# Minibinder design against ribulose-phosphate 3-epimerase

The target was a bacterial ribulose-phosphate 3-epimerase.

Target sequence: MIVIEASILSADFARLGEQAREAEAAGVEAIQVDVMDGRFVPNITFGAGVVRALRPLVKVTLDVHLMIVEPERHLEAFAKAGADRLILHQEACPHLHRALQSIRELKMETGVALNPSTPPDALEEVLDLTDLVQVMTVNPGWGGQAFIHSQLEKIRDLKRILDKGEHSTRIAVDGGIDTNTAPLVVDAGATVLVAGSSIYNDKASVADNVAALRSSVV

Starting binder sequence: SAEDEAEIERLLRELMPILGPVEQPLVERLYKAAMSDDGYMTREEFIVLLRQMLPRAQAEDRRRRGQ

Here is the predicted structure of the unmutated complex.
């Protein structure tokens, strides 16, 4: 089953709640909230307050992508806000194993994101604690970037590592996902597609854009 | 800070009257978090969000009133 997540970063911020509901009504399985602190990445975006404000508006999974330094300091706040999954960057967390344990203790699913420069070998010792690996197919923190084609081989390598170890960990991809790139990443082994501007744009409705993306991988 | 509180109040005065019914309670919850210092939203974070929301809300309001 292919999962589609709508990244609310690309939504109209003046209609953030409404557009989260539009994506849910269009049949996405999750909303991804991209949290940026201006330190791990240059931009500043949402925090736990936005997750808390969105929680009563949608029933789908709230999947929080933490692009912040020292993410382990913030886990409880996101749990209390109603997050269902937290995705930490491997590069931001020197005690990743402990952080993943802490997320599970707070009753959330665990995710680990990898920047384009980070090989999947970095995760081999934590895969039993990891429900999802998010392969960044653009550099995190900037919009409008082109899909980094070399990441297809990283997805294939990660799939092989997961299969060899019989891990149930899912592979998510985030960055430049549209009807052209989605088939490529699914063929490489991804089962979770995080899409932003291909869902939220001026060319078609949210419902039409989600349907087009789903059709591209069926 | 007092400066941040004044900026928030200024932005909300312009924003709240033109927000739709889904967004008004969402923004009210964020305001309460920012002003109570409860760890969910800093005042700086809220100002960044409000500054992004206001021009988009004003453009949407103009469309609703006619072009």
């Amino acid at each position: 089953m292919i999962v589609i997540e709508a990244s609310i970063l690309s939504a109209d911020f003046a209609r953030l709640g409404e557009q989260a509901r539009e994506a849910e009504a269009a049949g996405v399985e999750a909303i991804q909230v991209d949290v940026m602190d201006g330190r791990f990445v240059p931009n500043i975006t949402f925090g736990a307050g936005v997750v808390r404000a969105l929680r009563p508006l949608v029933k789908v999974t709230l999947d929080v992508h933490l692009m912040i330094v020292e993410p382990e300091r913030h886990l409880e706040a996101f749990a209390k806000a109603g997050a269902d999954r937290l995705i930490l960057h491997q590069e931001a967390c020197p005690h990743l194993h402990r952080a993943l344990q802490s997320i599970r203790e707070l009753k959330m699913e665990t995710g680990v994101a990898l920047n384009p420069s980070t090989p999947p070998d970095a995760l081999e010792e934590v895969l039993d604690l990891t429900d999802l690996v998010q392969v960044m197919t653009v550099n995190p923190g900037w919009g409008g970037q082109a899909f980094i084609h070399s990441q297809l081989e990283k997805i294939r390598d990660l799939k092989r590592i997961l299969d060899k170890g019989e891990h149930s960990t899912r592979i998510a991809v985030d960055g430049g996902i549209d009807t052209n790139t989605a088939p490529l990443v699914v063929d490489a082994g991804a089962t979770v597609l995080v899409a932003g501007s291909s869902i939220y744009n001026d060319k078609a409705s949210v419902a039409d854009n989600v349907a087009a993306l789903r059709s591209s991988v069926v | 800070s007092a400066e941040d509180e004044a900026e928030i109040e200024r932005l909300l005065r312009e924003l709240m009257p033109i927000l739709g019914p889904v967004e008004q309670p969402l923004v009210e919850r964020l305001y309460k978090a920012a002003m109570s210092d409860d760890g969910y939203m800093t005042r700086e974070e809220f100002i960044v969000l409000l500054r992004q929301m206001l021009p988009r809300a004003q453009a949407e309001d103009r469309r609703r009133r006619g072009q």

All structures and effects on binding described here came from computation, not experiment.

Design 1. The p.Leu26Lys, p.Arg29Val variant of the binder was predicted to lose much of its affinity. In the baseline, Leu26 on the binder's second helix rested against target Ala53, which binder Arg29 only grazed. The variant could not be placed reliably, so its contacts were unknown. A charged lysine may have suited this nonpolar spot poorly, but the two replacements were not separated.

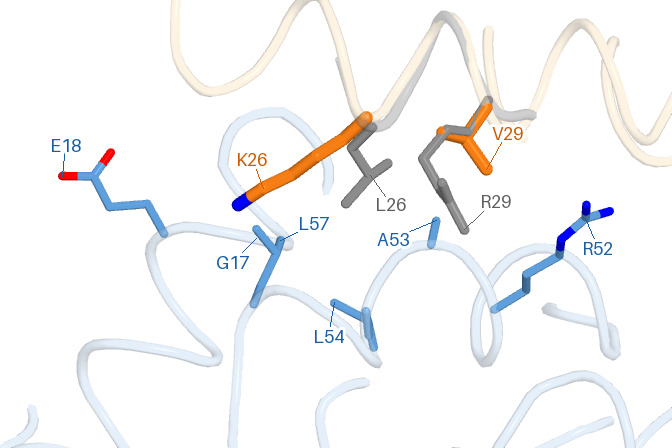
Binder p.Leu26Lys and p.Arg29Val overlaid on the baseline pose near target Ala53, Leu54 and Leu57, with old side chains gray, new ones orange and target residues blue. In every panel, a dashed line is a polar contact in that particular model; the text goes by what most predictions agree on, which may be fewer bonds.

Design 2. Carrying p.Leu26Ser alone, the binder fell far short of the baseline in predicted binding. Again no dependable pose emerged. Serine is small and polar, and probably could not replace the hydrophobic contact that leucine had made with target Ala53.

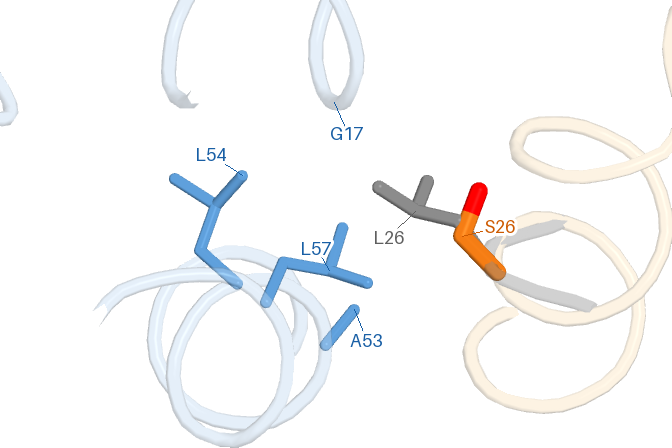
Binder p.Leu26Ser overlaid on the baseline pose near target Gly17, Ala53, Leu54 and Leu57.

Design 3. What p.Arg29Leu and p.Leu30Phe produced was much weaker modelled binding. Binder Leu30, also on the second helix, had lain against target Gly49, Val50 and Ala53. A phenyl ring might have been too bulky there, but with an uncertain pose and position 29 also changed, the cause remained open.

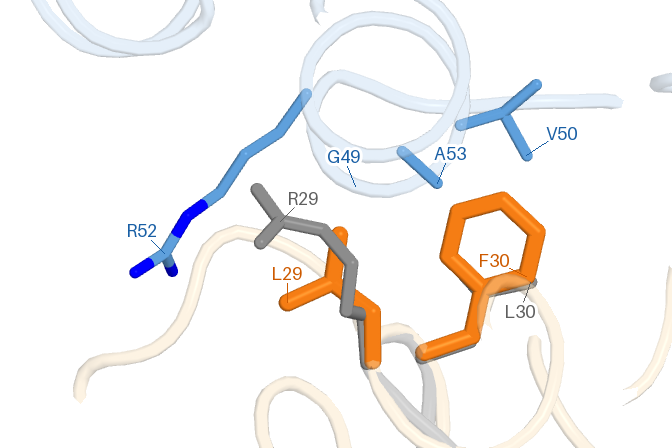
Binder p.Arg29Leu and p.Leu30Phe overlaid on the baseline pose near target Gly49, Val50, Arg52 and Ala53.

Design 4. With p.Glu23Lys and p.Arg56Leu, the computed association deteriorated sharply. Binder Glu23 had contacted target Ala14 and Arg15 and hydrogen-bonded to the backbone of Leu16, Gly17 and Glu18, at the start of a target helix. Arg56, on the binder's third helix, had only brushed target residues 11 to 14. No reliable pose was found. Lysine cannot accept hydrogen bonds from backbone amides as a carboxylate can, which offered a plausible, though untested, explanation.

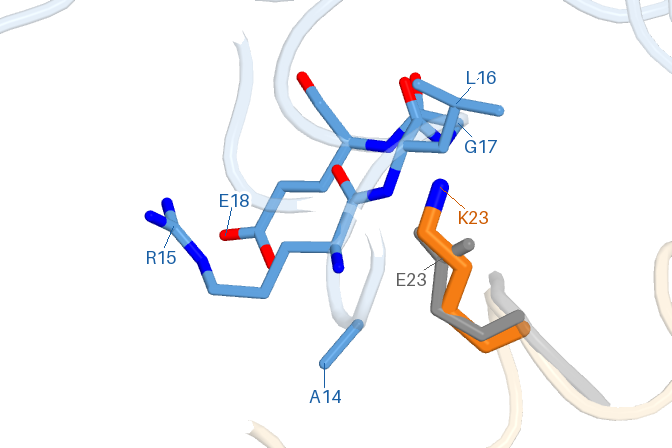
Binder p.Glu23Lys overlaid on the baseline pose beside target Ala14 through Glu18.

Design 5. The replacement p.Glu23Asp made predicted binding much stronger. Binder Asp23 kept the hydrogen bonds to the target backbone at residues 16 to 18 and the contact with Arg15. It gave up Ala14 and remained close to the like charge of target Glu18. Meanwhile, binder Val22 gained contacts with target Glu18 and Leu57. The shorter side chain may have capped the target helix with less flexibility while letting its neighbor settle closer. This design became the baseline.

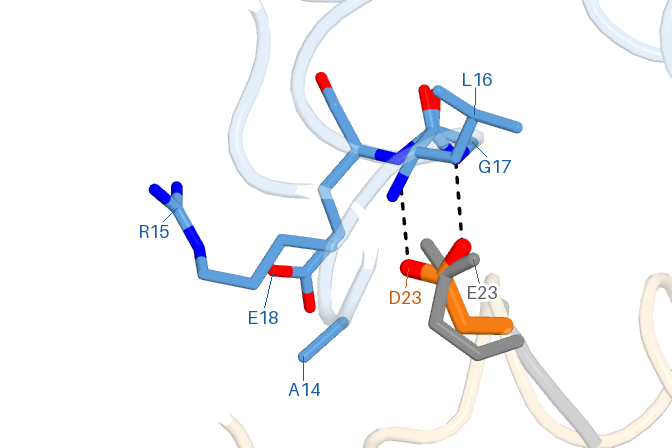
Binder p.Glu23Asp beside target Ala14, Arg15, Leu16, Gly17 and Glu18.

Design 6. The p.Val22Ala variant lost affinity in the prediction. Binder Ala22 still met target Gly17 and Glu18, and now Arg21, but no longer reached Leu57. Binder Asp23 picked up target Gly17 and binder Leu26 picked up Leu54 and Leu57, while binder Tyr40 lost target Lys80. Those gains evidently did not compensate, suggesting that position 22 benefited from more nonpolar bulk than a methyl group. Valine was retained.

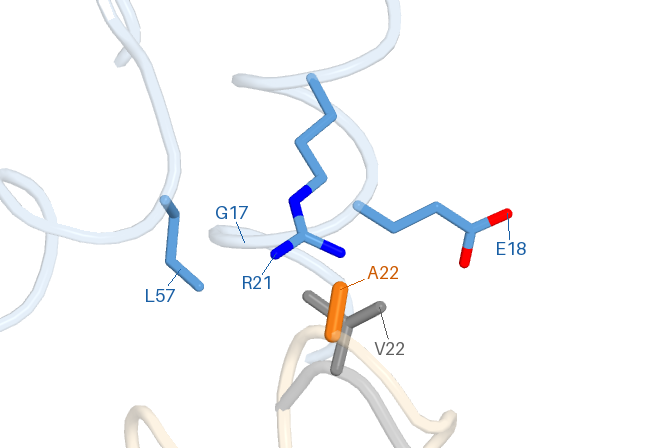
Binder p.Val22Ala near target Gly17, Glu18, Arg21 and Leu57.

Design 7. A binder carrying p.Leu26Phe and p.Glu60Asn far outperformed the baseline in modelled binding. Where leucine had touched only target Ala53, binder Phe26 spanned Leu16, Ala53 and Leu54, a hydrophobic patch shared between two target helices. On the binder's third helix, Glu60 had made no lasting contact, whereas Asn60 hydrogen-bonded to target Asp12. Both fuller burial and a neutral donor facing an acid could have helped. The two replacements entered the baseline together.

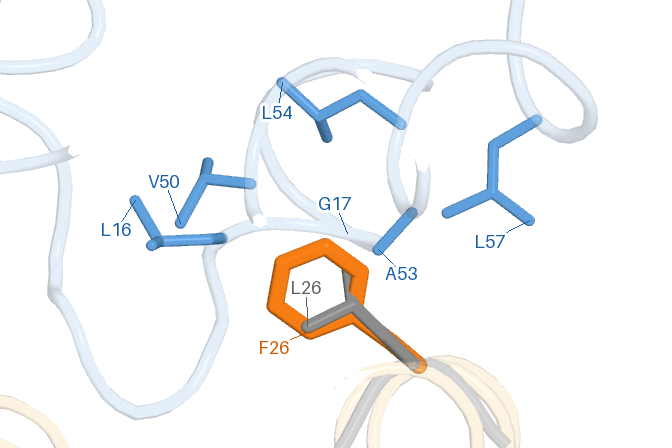
Binder p.Leu26Phe among target Leu16, Val50, Ala53, Leu54 and Leu57.

Design 8. The pair p.Phe26Ala and p.Arg29Gln produced far weaker predicted binding. Binder Ala26 lost target Leu16 and Leu54 and scarcely reached Ala53. Binder Gln29 preserved the hydrogen bond that Arg29 made to the target Ala53 backbone in this baseline, but not its packing against Ala53 and Pro56. Uncovering the hydrophobic patch seemed the likelier cause, although either replacement could have contributed.

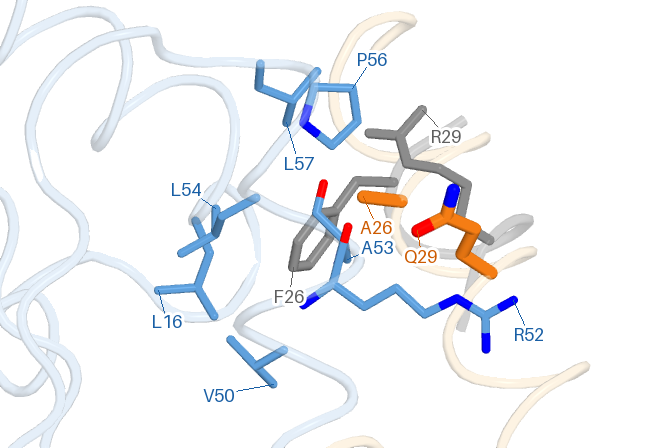
Binder p.Phe26Ala and p.Arg29Gln near target Leu16, Ala53, Leu54 and Pro56.

Design 9. With p.Val22Glu, p.Arg43Gln, p.Val48Phe and p.Asn60Arg, the modelled association worsened greatly. Binder Glu22 formed a salt bridge with target Arg21 but abandoned valine's contacts with Gly17, Glu18 and Leu57. Binder Arg60 lost the hydrogen bond to target Asp12 and sat against the like-charged Arg15. On the binder's third helix, position 43 stayed out of contact and Phe48 just skimmed target Ile44 and Thr45. Binder Asp23 also lost its bond to target Leu16, and binder Leu49 and Gln52 came away from target Phe46 and Phe13, respectively. The new salt bridge apparently could not offset these losses, but no single replacement could be blamed.

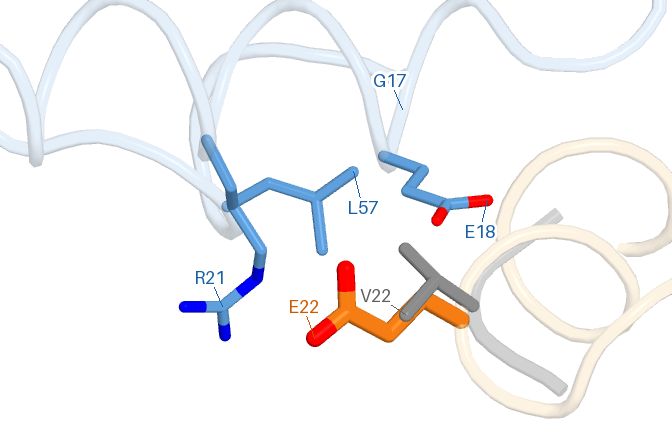
Binder p.Val22Glu near target Gly17, Glu18, Arg21 and Leu57.

Design 10. Together, p.Val22Ile, p.Ala33Phe, p.Val48Leu and p.Arg56Gln made computed binding stronger. Binder Ile22 kept valine's contacts and added target Arg21. Binder Phe33, on the second helix, covered target Gly49, Arg52 and Ala53, where alanine had hardly reached Arg52. Binder Leu48 gained target Ile44. Binder Gln56 stayed against target Asp12 without arginine's salt bridge. The salt bridge from binder Asp38 to target Arg52 also disappeared, as did the packing of binder Arg29 against Ala53. Added nonpolar contact may have outweighed the lost charge pairs, though the individual shares were unknown. All four replacements were carried forward.

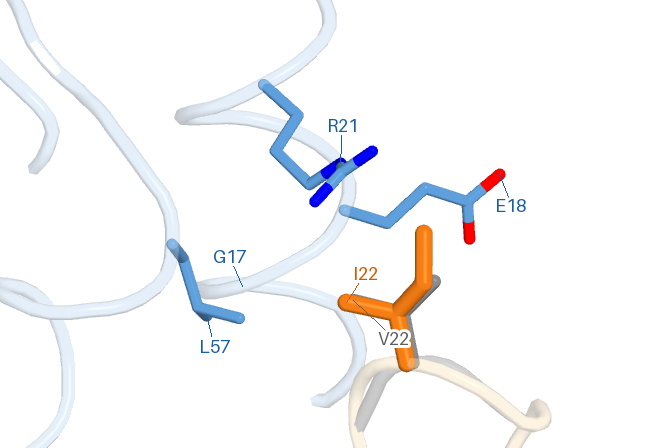
Binder p.Val22Ile near target Gly17, Glu18, Arg21 and Leu57.

Design 11. The variant with p.Phe26Met, p.Phe33Leu, p.Tyr40Leu and p.Ala57Val suffered a large loss of predicted affinity. Binder Met26 exchanged target Leu54 for Leu57, and binder Leu33 lost Ala53. In the binder's loop, Leu40 kept the backbone-to-backbone hydrogen bond with target Gly49 and reached Ala77, but lost Ala48 and tyrosine's bond to the Lys80 backbone. On the third helix, binder Val57 gained firmer contact with target Ala14 and binder Gln52 bonded to the Ile44 backbone. However, binder Leu19 and Met53 both lost target Ala14, and binder Leu30 lost Val50. Removing three aromatic rings may have loosened the fit, although crowding by Val57 was also possible.

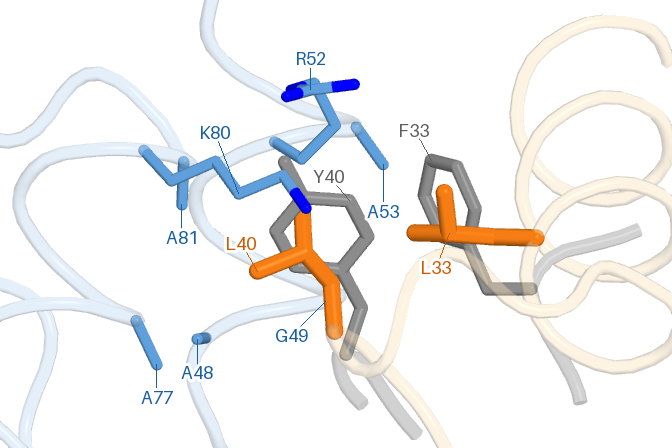
Binder p.Tyr40Leu and p.Phe33Leu near target Ala48, Gly49, Arg52, Ala53, Lys80 and Ala81.

Design 12. Bearing p.Arg29Ser, the binder roughly matched the baseline in predicted binding. Binder Arg29 now only grazed target Ala53 and Pro56, and serine still grazed Ala53. So marginal a position presumably had little to lose. The baseline kept arginine.

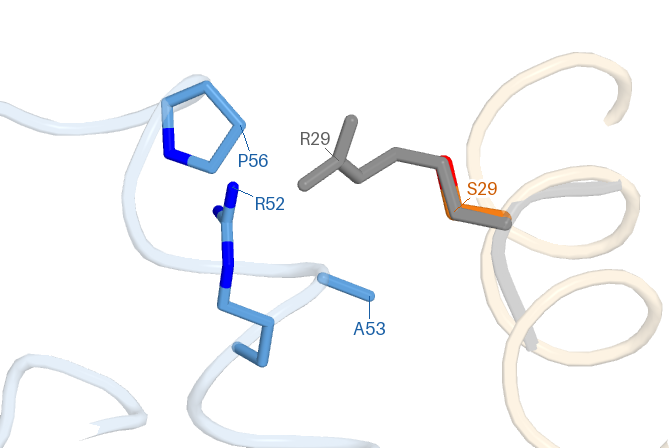
Binder p.Arg29Ser near target Arg52, Ala53 and Pro56.

Design 13. On its own, p.Phe26Ala produced much weaker modelled binding. Binder Ala26 again lost target Leu16 and Leu54 and kept only a faint contact with Ala53. Binder Phe33 also came away from target Gly49 and Ala53. This isolated the importance of the side chain at position 26, and suggested that the ring helped seat the rest of its helix as well as covering the patch.

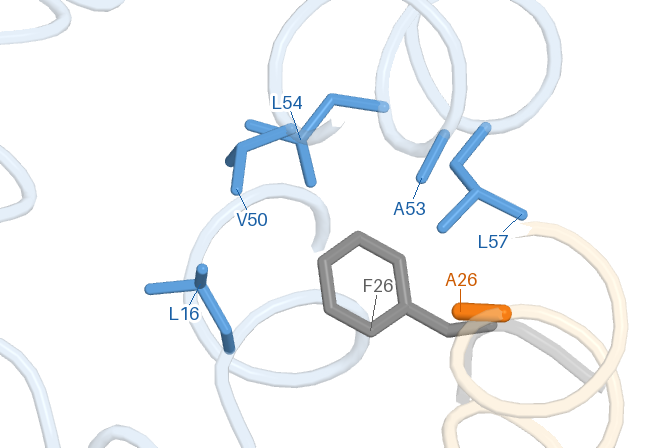
Binder p.Phe26Ala near target Leu16, Val50, Ala53, Leu54 and Leu57.

Design 14. With p.Gln52Lys and p.Ala59Arg, both on the binder's third helix, the computed association seemed to hold. Binder Lys52 lay against target Phe13, as glutamine had, and added a hydrogen bond to the Ile44 backbone. Position 59 made no persistent contact with either side chain. The contacts did not explain why the extra bond brought no clear gain, and neither replacement was adopted.

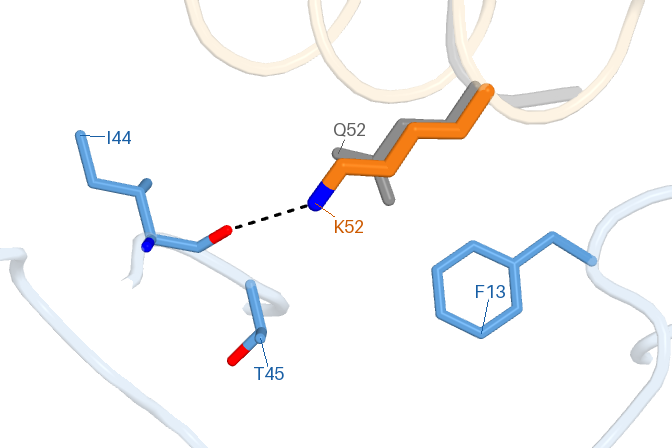
Binder p.Gln52Lys near target Phe13, Ile44 and Thr45.

Design 15. The replacement p.Arg29His made no appreciable difference to predicted binding. Binder His29 kept a slight contact with target Ala53 and lost the one with Pro56. As with serine, this pointed to a tolerant position at the edge of the interface. The baseline was unchanged.

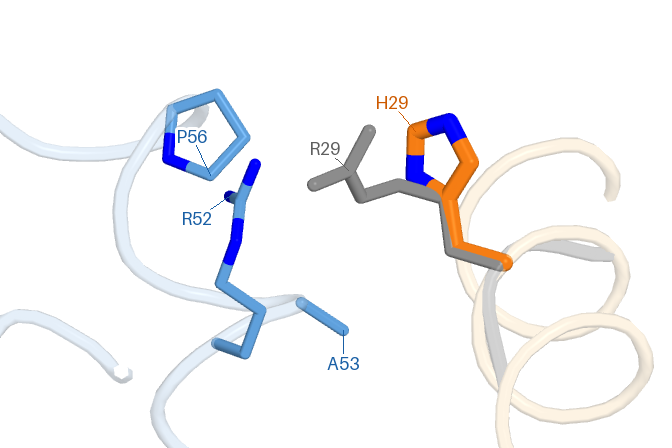
Binder p.Arg29His near target Arg52, Ala53 and Pro56.

The best binder overall was design 10, which had a confidently modelled interface and was predicted to bind far more strongly than the starting sequence. It carried p.Val22Ile, p.Glu23Asp, p.Leu26Phe, p.Ala33Phe, p.Val48Leu, p.Arg56Gln and p.Glu60Asn.

Final binder sequence: SAEDEAEIERLLRELMPILGPIDQPFVERLYKFAMSDDGYMTREEFILLLRQMLPQAQANDRRRRGQ

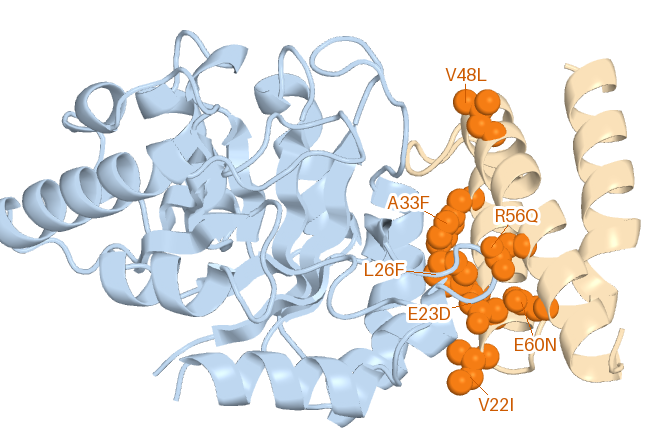
The whole final complex, with the target pale blue, the binder pale orange and side chains differing from the start as orange spheres.

The predictions most clearly favored three binder features, each supported by a single replacement. These were aspartate at 23 against the target backbone at residues 16 to 18, a large hydrophobic residue at 26 over target Leu16, Ala53 and Leu54, and a branched nonpolar residue at 22 reaching target Leu57. Phenylalanine and isoleucine filled the last two roles in the best design.

Other preferences rested on combined replacements or modelled contacts. Binder Leu30, Phe33 and Tyr40 covered the target helix around Gly49, Arg52 and Ala53, with Tyr40 extending to Lys80. Binder Leu48, Leu49, Gln52 and Met53 lay on the target loops bearing Phe13, Ile44 and Phe46, while neutral amides at 56 and 60 faced target Asp12. Binder position 29 tolerated arginine, serine or histidine.

The predictions disfavored alanine at binder position 22 and alanine or serine at 26. Less certainly, they argued against a charge at 22 or 26, a positive charge at 23 or 60, a ring at 30, and exchanging the interface aromatics for aliphatic side chains.